# A nanobody against Immunity protein 53

The starting design is a 126-residue nanobody (VHH) that rests mainly on its CDR3 loop. Its target is Immunity protein 53 of a polymorphic toxin system from Actinoplanes xinjiangensis, possibly just one domain of it.

Target sequence: MRYLIFFETPDGGWRVPRQTLMTRLSTDWPGATLVPAAEMGVTRQRDVGWTYAEDGADIEGWSATDGSGISLEGDDDLTARFAAWYRSLVPDGITVRFSDEMYSFDVEVPAGASPGEVAELLRTS

Starting design: QVQLVESGGGSVQAGGSLRLSCAASGNTFSIYIMGWFRQAPGKEREGVAALRTRTGITYYADSVKGRFTVSLDNAKNTVYLQMNSLKPEDTALYYCAASRVSFVNVDGLSFRPSYWGQGTQVTVSA

Structure prediction before any mutation:
């Protein structure tokens, strides 16, 4: 199941800067591995890609080229942890959504939400 | 505050072509993404094609890439889906959608719709 974390701003509004994302990945997720640029697919809207593995679980993530969100595919606990982490990169006043690709699961992630709170949203929705 | 009206659906033989239109009216100022979803009987709704209204950048499902083309007429606030080389598996109810959220899934197929059209049926016979 692929999940989406994204936020509402106007075109040309605030975006997660690419270098912020990359610095925070390396700082907050030691052991995350960047996907080589040659494997990104030039016709897709992917910018930064990474994989992460922990205790037999794994996940991959991809950022949108314009910095407006990310997608995650992998373990549900890791998904919740990365979603909470990504929320922390976005200003408190900006609405952040966490959804599946079908928008059948589609919730707001509150500012300051913990990984446990996001895991609860994923489990109960 | 935004209304979407699809047209152009119909029945066609495999290998044929159709062009769908979606006219947007109302407060369209903050619509950043327009596109098309489809739903076949017994299946979940899926994204087909999308485009950014400000830049014209386009996105396609792998299953339609090379066969379908999405385009926008800014003067008419109308998005089109040109469907060529149609296959029976393209049979579905096609929905126009528009978003006030500028995020598009990294594969270009999924965006969060703010508004939906009523749908137009496309039927492709073997």

Numbering runs sequentially along each chain, with no antibody scheme. Nothing here was measured in a lab: every structure and every effect is a computed prediction.

The binder's CDR3 lies across the target's strands, with F103 against target L4, F6, S68 and G69. Binder D107 and R112 form salt bridges on either side, while CDR1 and CDR2 reach the target's loops. Each mutant is compared with the working design, the best one so far.

## The CDR3 loop and its flanks

Q: Binder F111 only grazes target Y103. What does F111T do?

A: It is predicted to be strongly deleterious and is dropped. No reliable pose emerges. So faint a contact cannot explain this, but the ring may support the shape of CDR3.

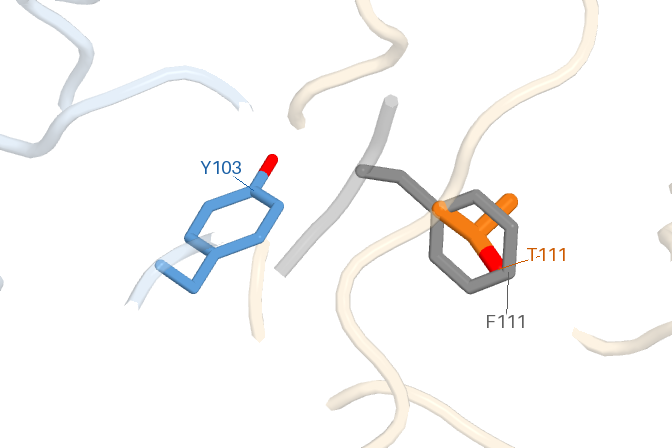
F111T beside target Y103, with the old side chain gray, the new one orange and target residues blue. Throughout, dashed lines are the polar contacts of just the one model drawn; some don't hold up in repeat predictions, and the text doesn't count them.

Q: Binder S102 hydrogen-bonds to target R15. What happens with S102V?

A: Binding is predicted to improve, and this mutant becomes the working design. Valine packs against target D11, while binder V101 loses contact with target E8. A nonpolar side chain may suit this loop edge better than a hydroxyl, whose bond competes with water.

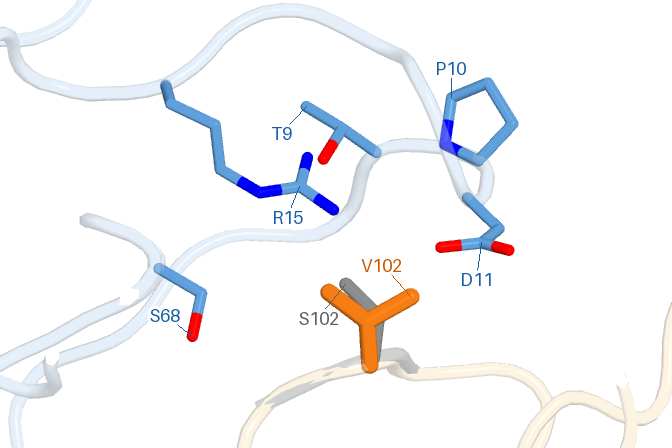
S102V with target T9, P10, D11, R15 and S68.

Q: Binder P113 makes no lasting contact with the target. How does P113F fare?

A: The substitution is predicted to destabilize the complex severely, so proline stays. The mutant cannot be placed with confidence. A large ring may crowd the base of CDR3, which also loses proline's backbone restraint.

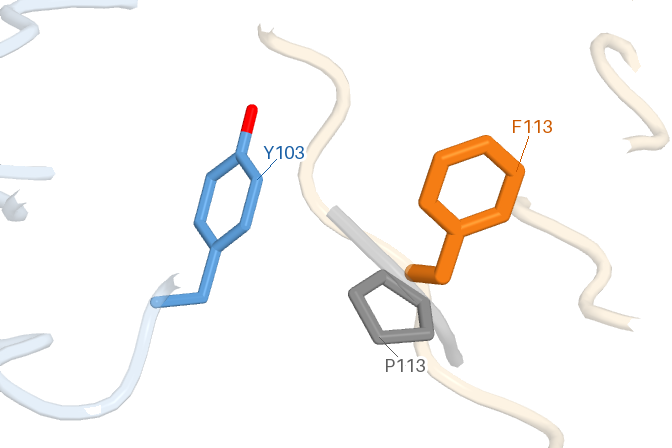
P113F, laid onto the earlier design's pose, near target Y103.

Q: F111M puts a flexible, nonpolar chain where the binder's ring brushes target Y103. What follows?

A: Binding is predicted to be greatly impaired, and F111 is retained. Again there is no dependable pose. Hydrophobicity alone seems insufficient, so the ring's size or flat shape may matter.

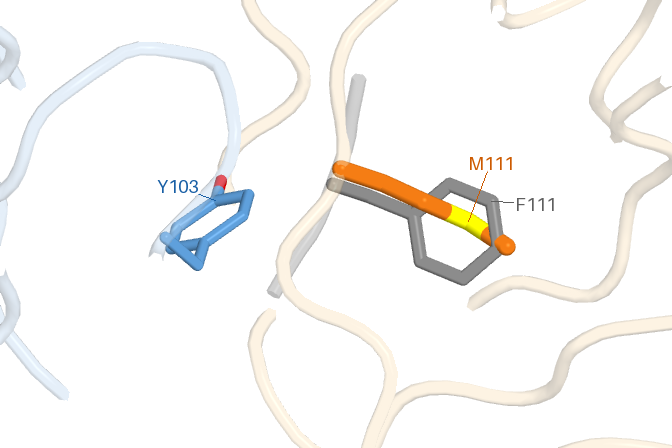
F111M next to target Y103.

Q: Binder V106 packs against target Q45, R46 and A64 and makes a backbone hydrogen bond to T43, while P113 has no stable contact. What do V106I and P113L do together?

A: The pair is predicted to be highly deleterious and is discarded. Its binding position is uncertain. Both side chains grow, so crowding is plausible, but neither can be blamed individually.

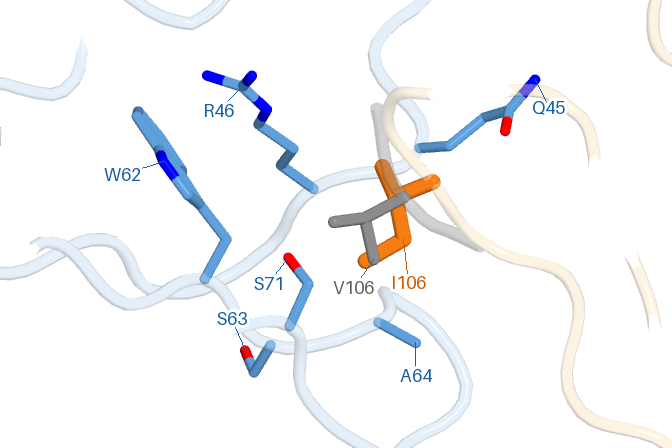
V106I among target Q45, R46, W62, S63, A64 and S71.

Q: Binder R112 lies against target F6 and Y103, makes a backbone hydrogen bond to Y103 and forms a salt bridge with D106. It also sits near the target's positive R97. What is the effect of R112F?

A: A large loss of binding is predicted, and arginine stays. No convincing pose remains. Phenylalanine removes the like-charge pairing but cannot form the salt bridge, which probably matters more.

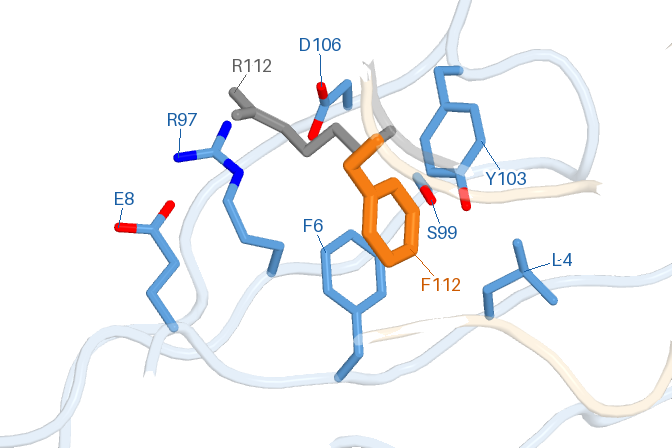
R112F, laid onto the earlier design's pose, with target L4, F6, E8, R97, S99, Y103 and D106.

Q: Binder V102 rests against target D11. How does V102N compare?

A: It is predicted to impair binding, so valine is kept. N102 makes a backbone hydrogen bond to target S68. Binder V101 regains target E8, but binder V106 loses target A64. With serine also trailing valine, this position appears to prefer a nonpolar side chain.

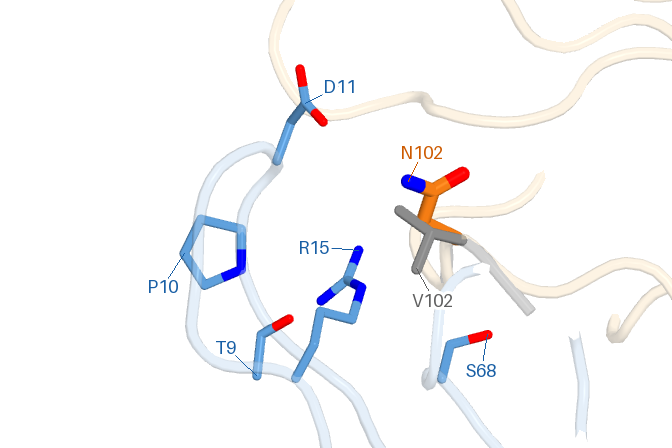
V102N with target T9, P10, D11, R15 and S68.

## The target's sheet and its rim

Q: Binder F103 covers target L4, F6, A64, S68 and G69. What does F103L change?

A: The complex is predicted to be sharply destabilized, and F103 remains. The mutant finds no trustworthy pose. Small residues such as alanine and glycine leave room on a sheet, and a broad ring probably fills it better than leucine.

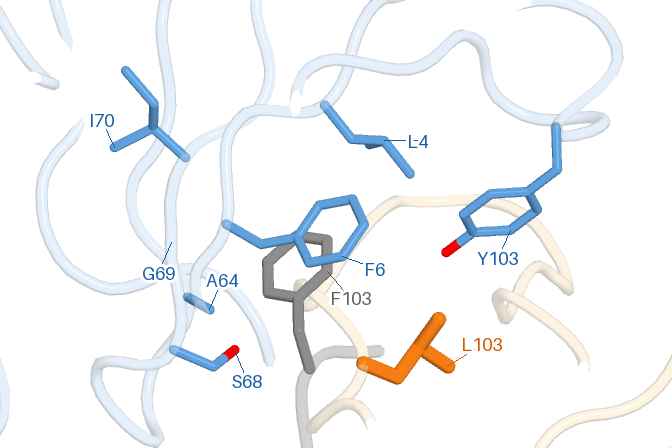
F103L over target L4, F6, A64, S68, G69, I70 and Y103.

Q: R112M places a long, uncharged chain where the binder's arginine meets target F6, Y103 and D106, near R97. What is the result?

A: Methionine is predicted to be very deleterious and is not adopted. Its pose is unresolved. Two different nonpolar replacements now suggest that packing cannot stand in for the charged group that pairs with target D106.

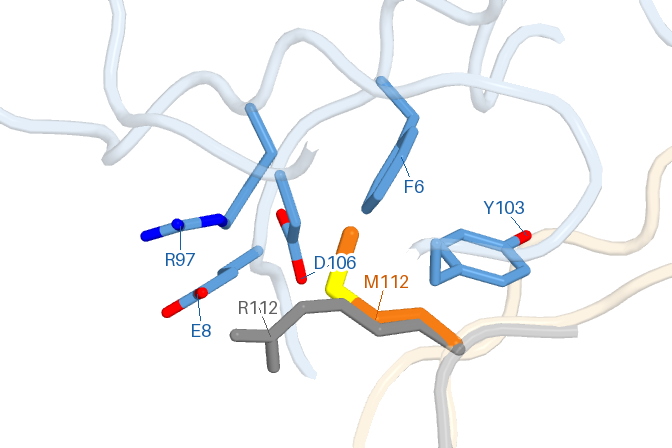
R112M, laid onto the earlier design's pose, with target F6, E8, R97, Y103 and D106.

Q: Binder S110 hydrogen-bonds to the backbone of target E101. What comes of S110R?

A: This substitution is predicted to destabilize the complex, so serine stays. Arginine gains a salt bridge with target E101, packing against M102 and a backbone hydrogen bond to Y103. However, binder R52 loses its salt bridge to target D66, binder N105 its bond to target E101, and binder V106 its contact with target Q45. Fitting the long chain probably shifts the binder, costing more than it gains.

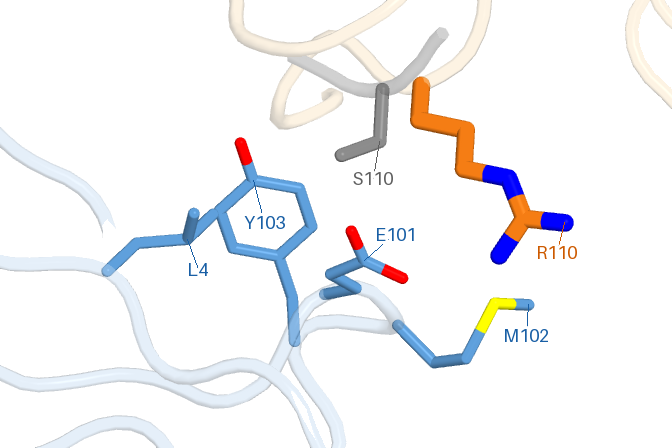
S110R with target L4, E101, M102 and Y103.

Q: Binder V104 has no consistent target contact, whereas V106 touches target T43, Q45, R46 and A64. How do V104Y and V106R fare together?

A: They are predicted to impair binding severely, and neither is carried forward. No credible pose is found. Added bulk, or a positive charge near target R46, could be responsible, but the two substitutions cannot be separated.

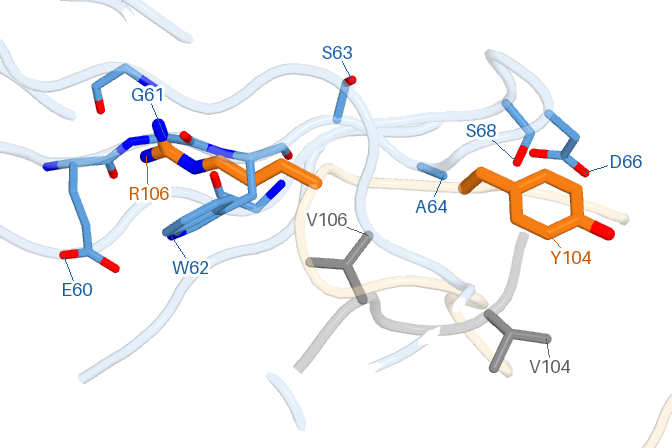
V104Y and V106R, laid onto the earlier design's pose, with target W50, E60, G61, W62, S63, A64, D66, S68 and S71.

## CDR2 and the target's loops

Q: R52, in the binder's CDR2, forms a salt bridge with target D66. What does R52N do?

A: It is predicted to be strongly beneficial and joins S102V in the working design. N52 makes no persistent target contact, but other binder residues rearrange. Y32 moves from target P10 and D11 to T9, V102 trades target D11 for a backbone hydrogen bond to T9, and V101 recovers target E8. The long arginine may have kept the binder from settling against this loop.

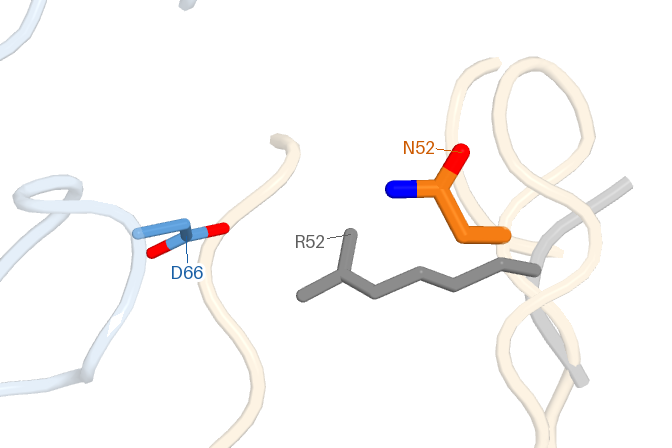
R52N near target D66.

## CDR3 along the target's strands and loops

Q: In this working design, binder P113 packs against target Y103. What happens with P113I?

A: Binding is predicted to weaken, and proline is retained. Isoleucine does not keep up the contact. Like phenylalanine, it may be too bulky for the base of the loop.

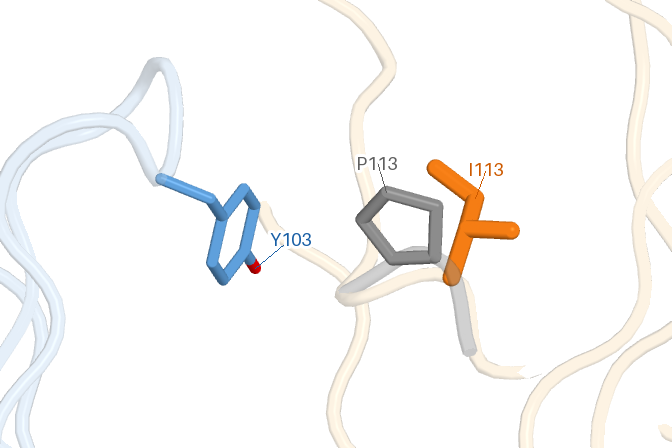
P113I beside target Y103.

Q: Binder N105 touches target L4 and hydrogen-bonds to E101. What is the effect of N105D?

A: The mutant is predicted to destabilize the complex greatly and is set aside. Aspartate keeps the L4 contact and gains a salt bridge with target R2, but it puts a negative charge beside E101. Binder V101 also loses target E8. Exchanging a hydrogen-bond donor for a repelling charge probably outweighs the new bridge.

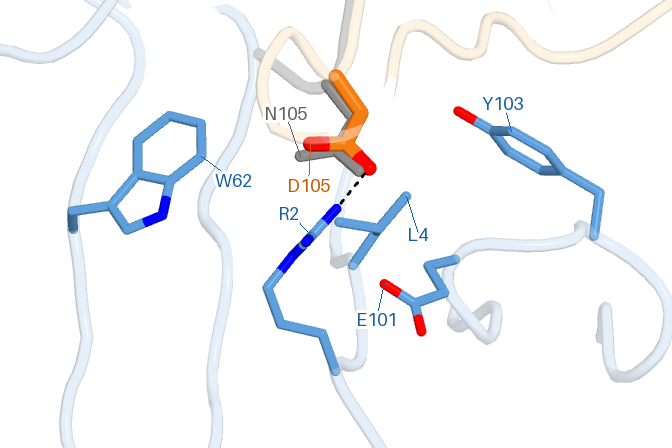
N105D with target R2, L4, W62, E101 and Y103.

Q: Binder F111 still only skims target Y103. How does the branched, nonpolar F111I compare?

A: It is predicted to be markedly deleterious, so the ring stays. Isoleucine touches Y103 just as lightly. Farther away, binder Y32 slips from target T9 to P10, and binder V102 loses its backbone bond to T9. All three replacements fit the idea that F111 holds CDR3 in shape.

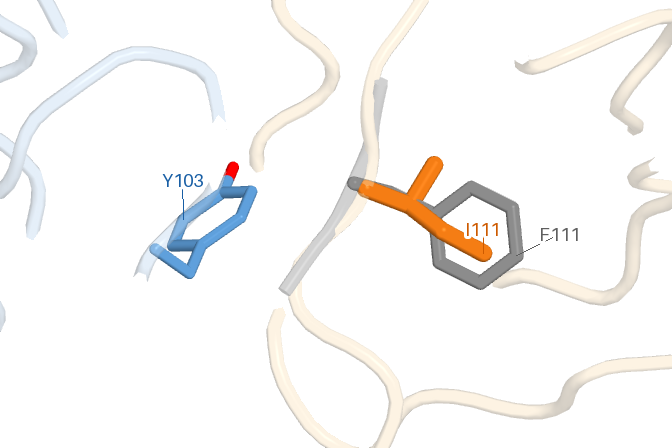
F111I next to target Y103.

Q: Binder V102 now packs against target T9 and hydrogen-bonds to it through the backbone. What does V102L do?

A: The change is predicted to be neutral, and the working design keeps valine. Leucine preserves both interactions and also reaches target R15, D66 and S68. Either nonpolar residue seems adequate, and extra contact with these polar neighbors apparently adds little.

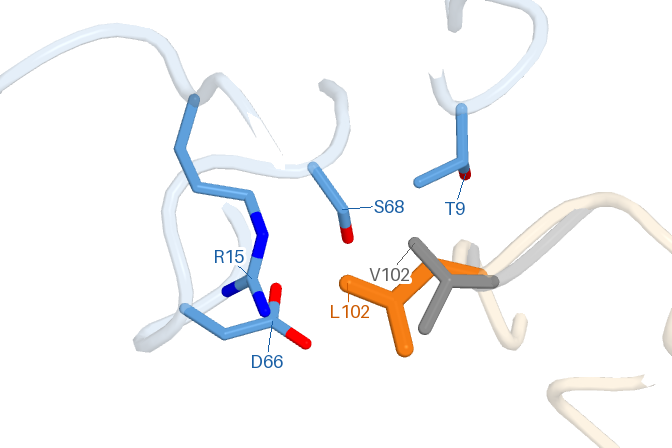
V102L with target T9, R15, D66 and S68.

Q: N105S shortens the binder side chain that meets target L4 and bonds to E101. What follows?

A: Binding is predicted to be heavily impaired, and asparagine stays. Serine still touches L4 but loses the E101 bond. Binder Y32 shifts from target T9 to D11, and binder V102 loses its bond to T9. Serine and aspartate both give up the E101 bond, suggesting that asparagine's reach and donor group matter.

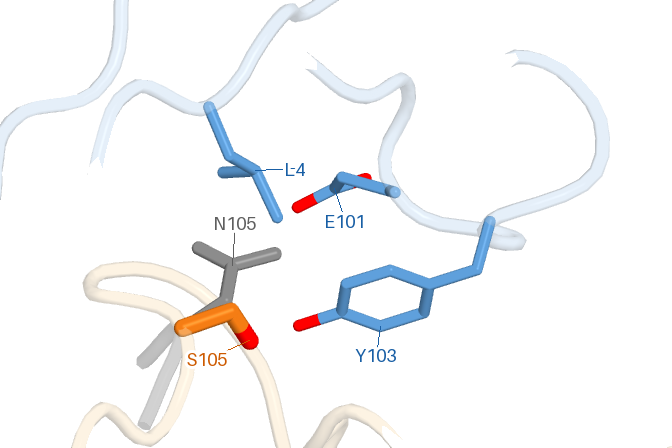
N105S with target L4, E101 and Y103.

Q: Binder D107 packs against target R2 and forms salt bridges with R2 and R46, while P113 touches target Y103. What do D107L and P113A do together?

A: The pair is predicted to stabilize the complex, and both enter the working design. L107 packs against target R2, W62, S71 and L72 and makes a backbone hydrogen bond to R2. A113 has no regular target contact.

Elsewhere, binder T58 gains a backbone bond to target Q45, which binder V106 no longer touches. Binder F103 reaches target I70, and binder N105 bonds to target S71. Burying leucine may be worth more than two salt bridges, but neither substitution was tried alone, so the credit cannot be divided.

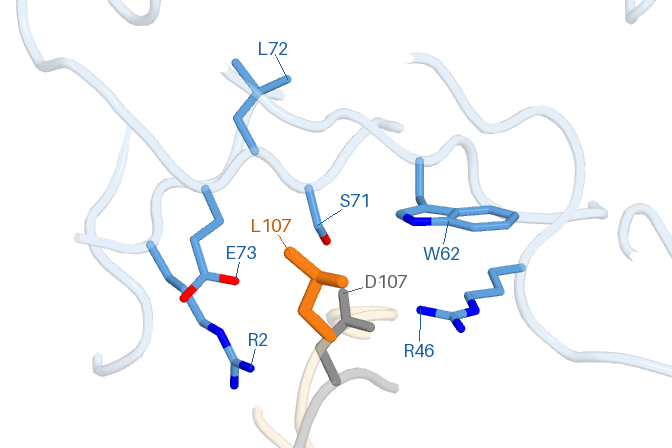
D107L with target R2, R46, W62, S71, L72 and E73.

## What this target wants from a binder

The best design carries R52N, S102V, D107L and P113A. It is predicted to bind far better than the starting design, with a confidently modelled interface.

Final design: QVQLVESGGGSVQAGGSLRLSCAASGNTFSIYIMGWFRQAPGKEREGVAALNTRTGITYYADSVKGRFTVSLDNAKNTVYLQMNSLKPEDTALYYCAASRVVFVNVLGLSFRASYWGQGTQVTVSA

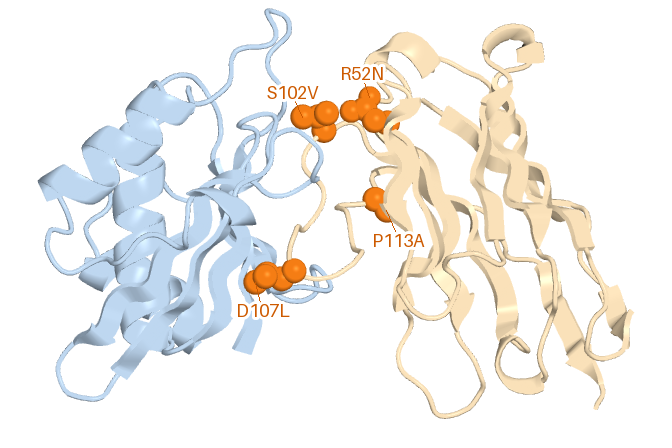
The whole final complex, with the target pale blue, the binder pale orange and side chains that differ from the start as orange spheres.

The predictions favor a CDR3 that covers the target's sheet with nonpolar side chains and secures its edges with specific polar bonds. On the binder, that means phenylalanine at 103 over target L4, F6 and G69, asparagine at 105 for target E101, and arginine at 112 for target D106. Phenylalanine is also preferred at 111, despite its slight contact.

Binder position 102 does best with valine or leucine beside target T9. Short polar residues are favored over arginine at 52 (asparagine) and 110 (serine). Leucine at 107, against target W62 and L72, is supported only in combination with alanine at 113. Valines 104 and 106 were changed only in paired substitutions, so their individual needs remain uncertain.

The predictions argue against bulk at binder position 113, a negative charge at 105, nonpolar replacements at 112 and losing either ring at 103 or 111. They also give no reason to pursue salt bridges for their own sake: both mutants that gained one fare worse, while two of the improvements give them up.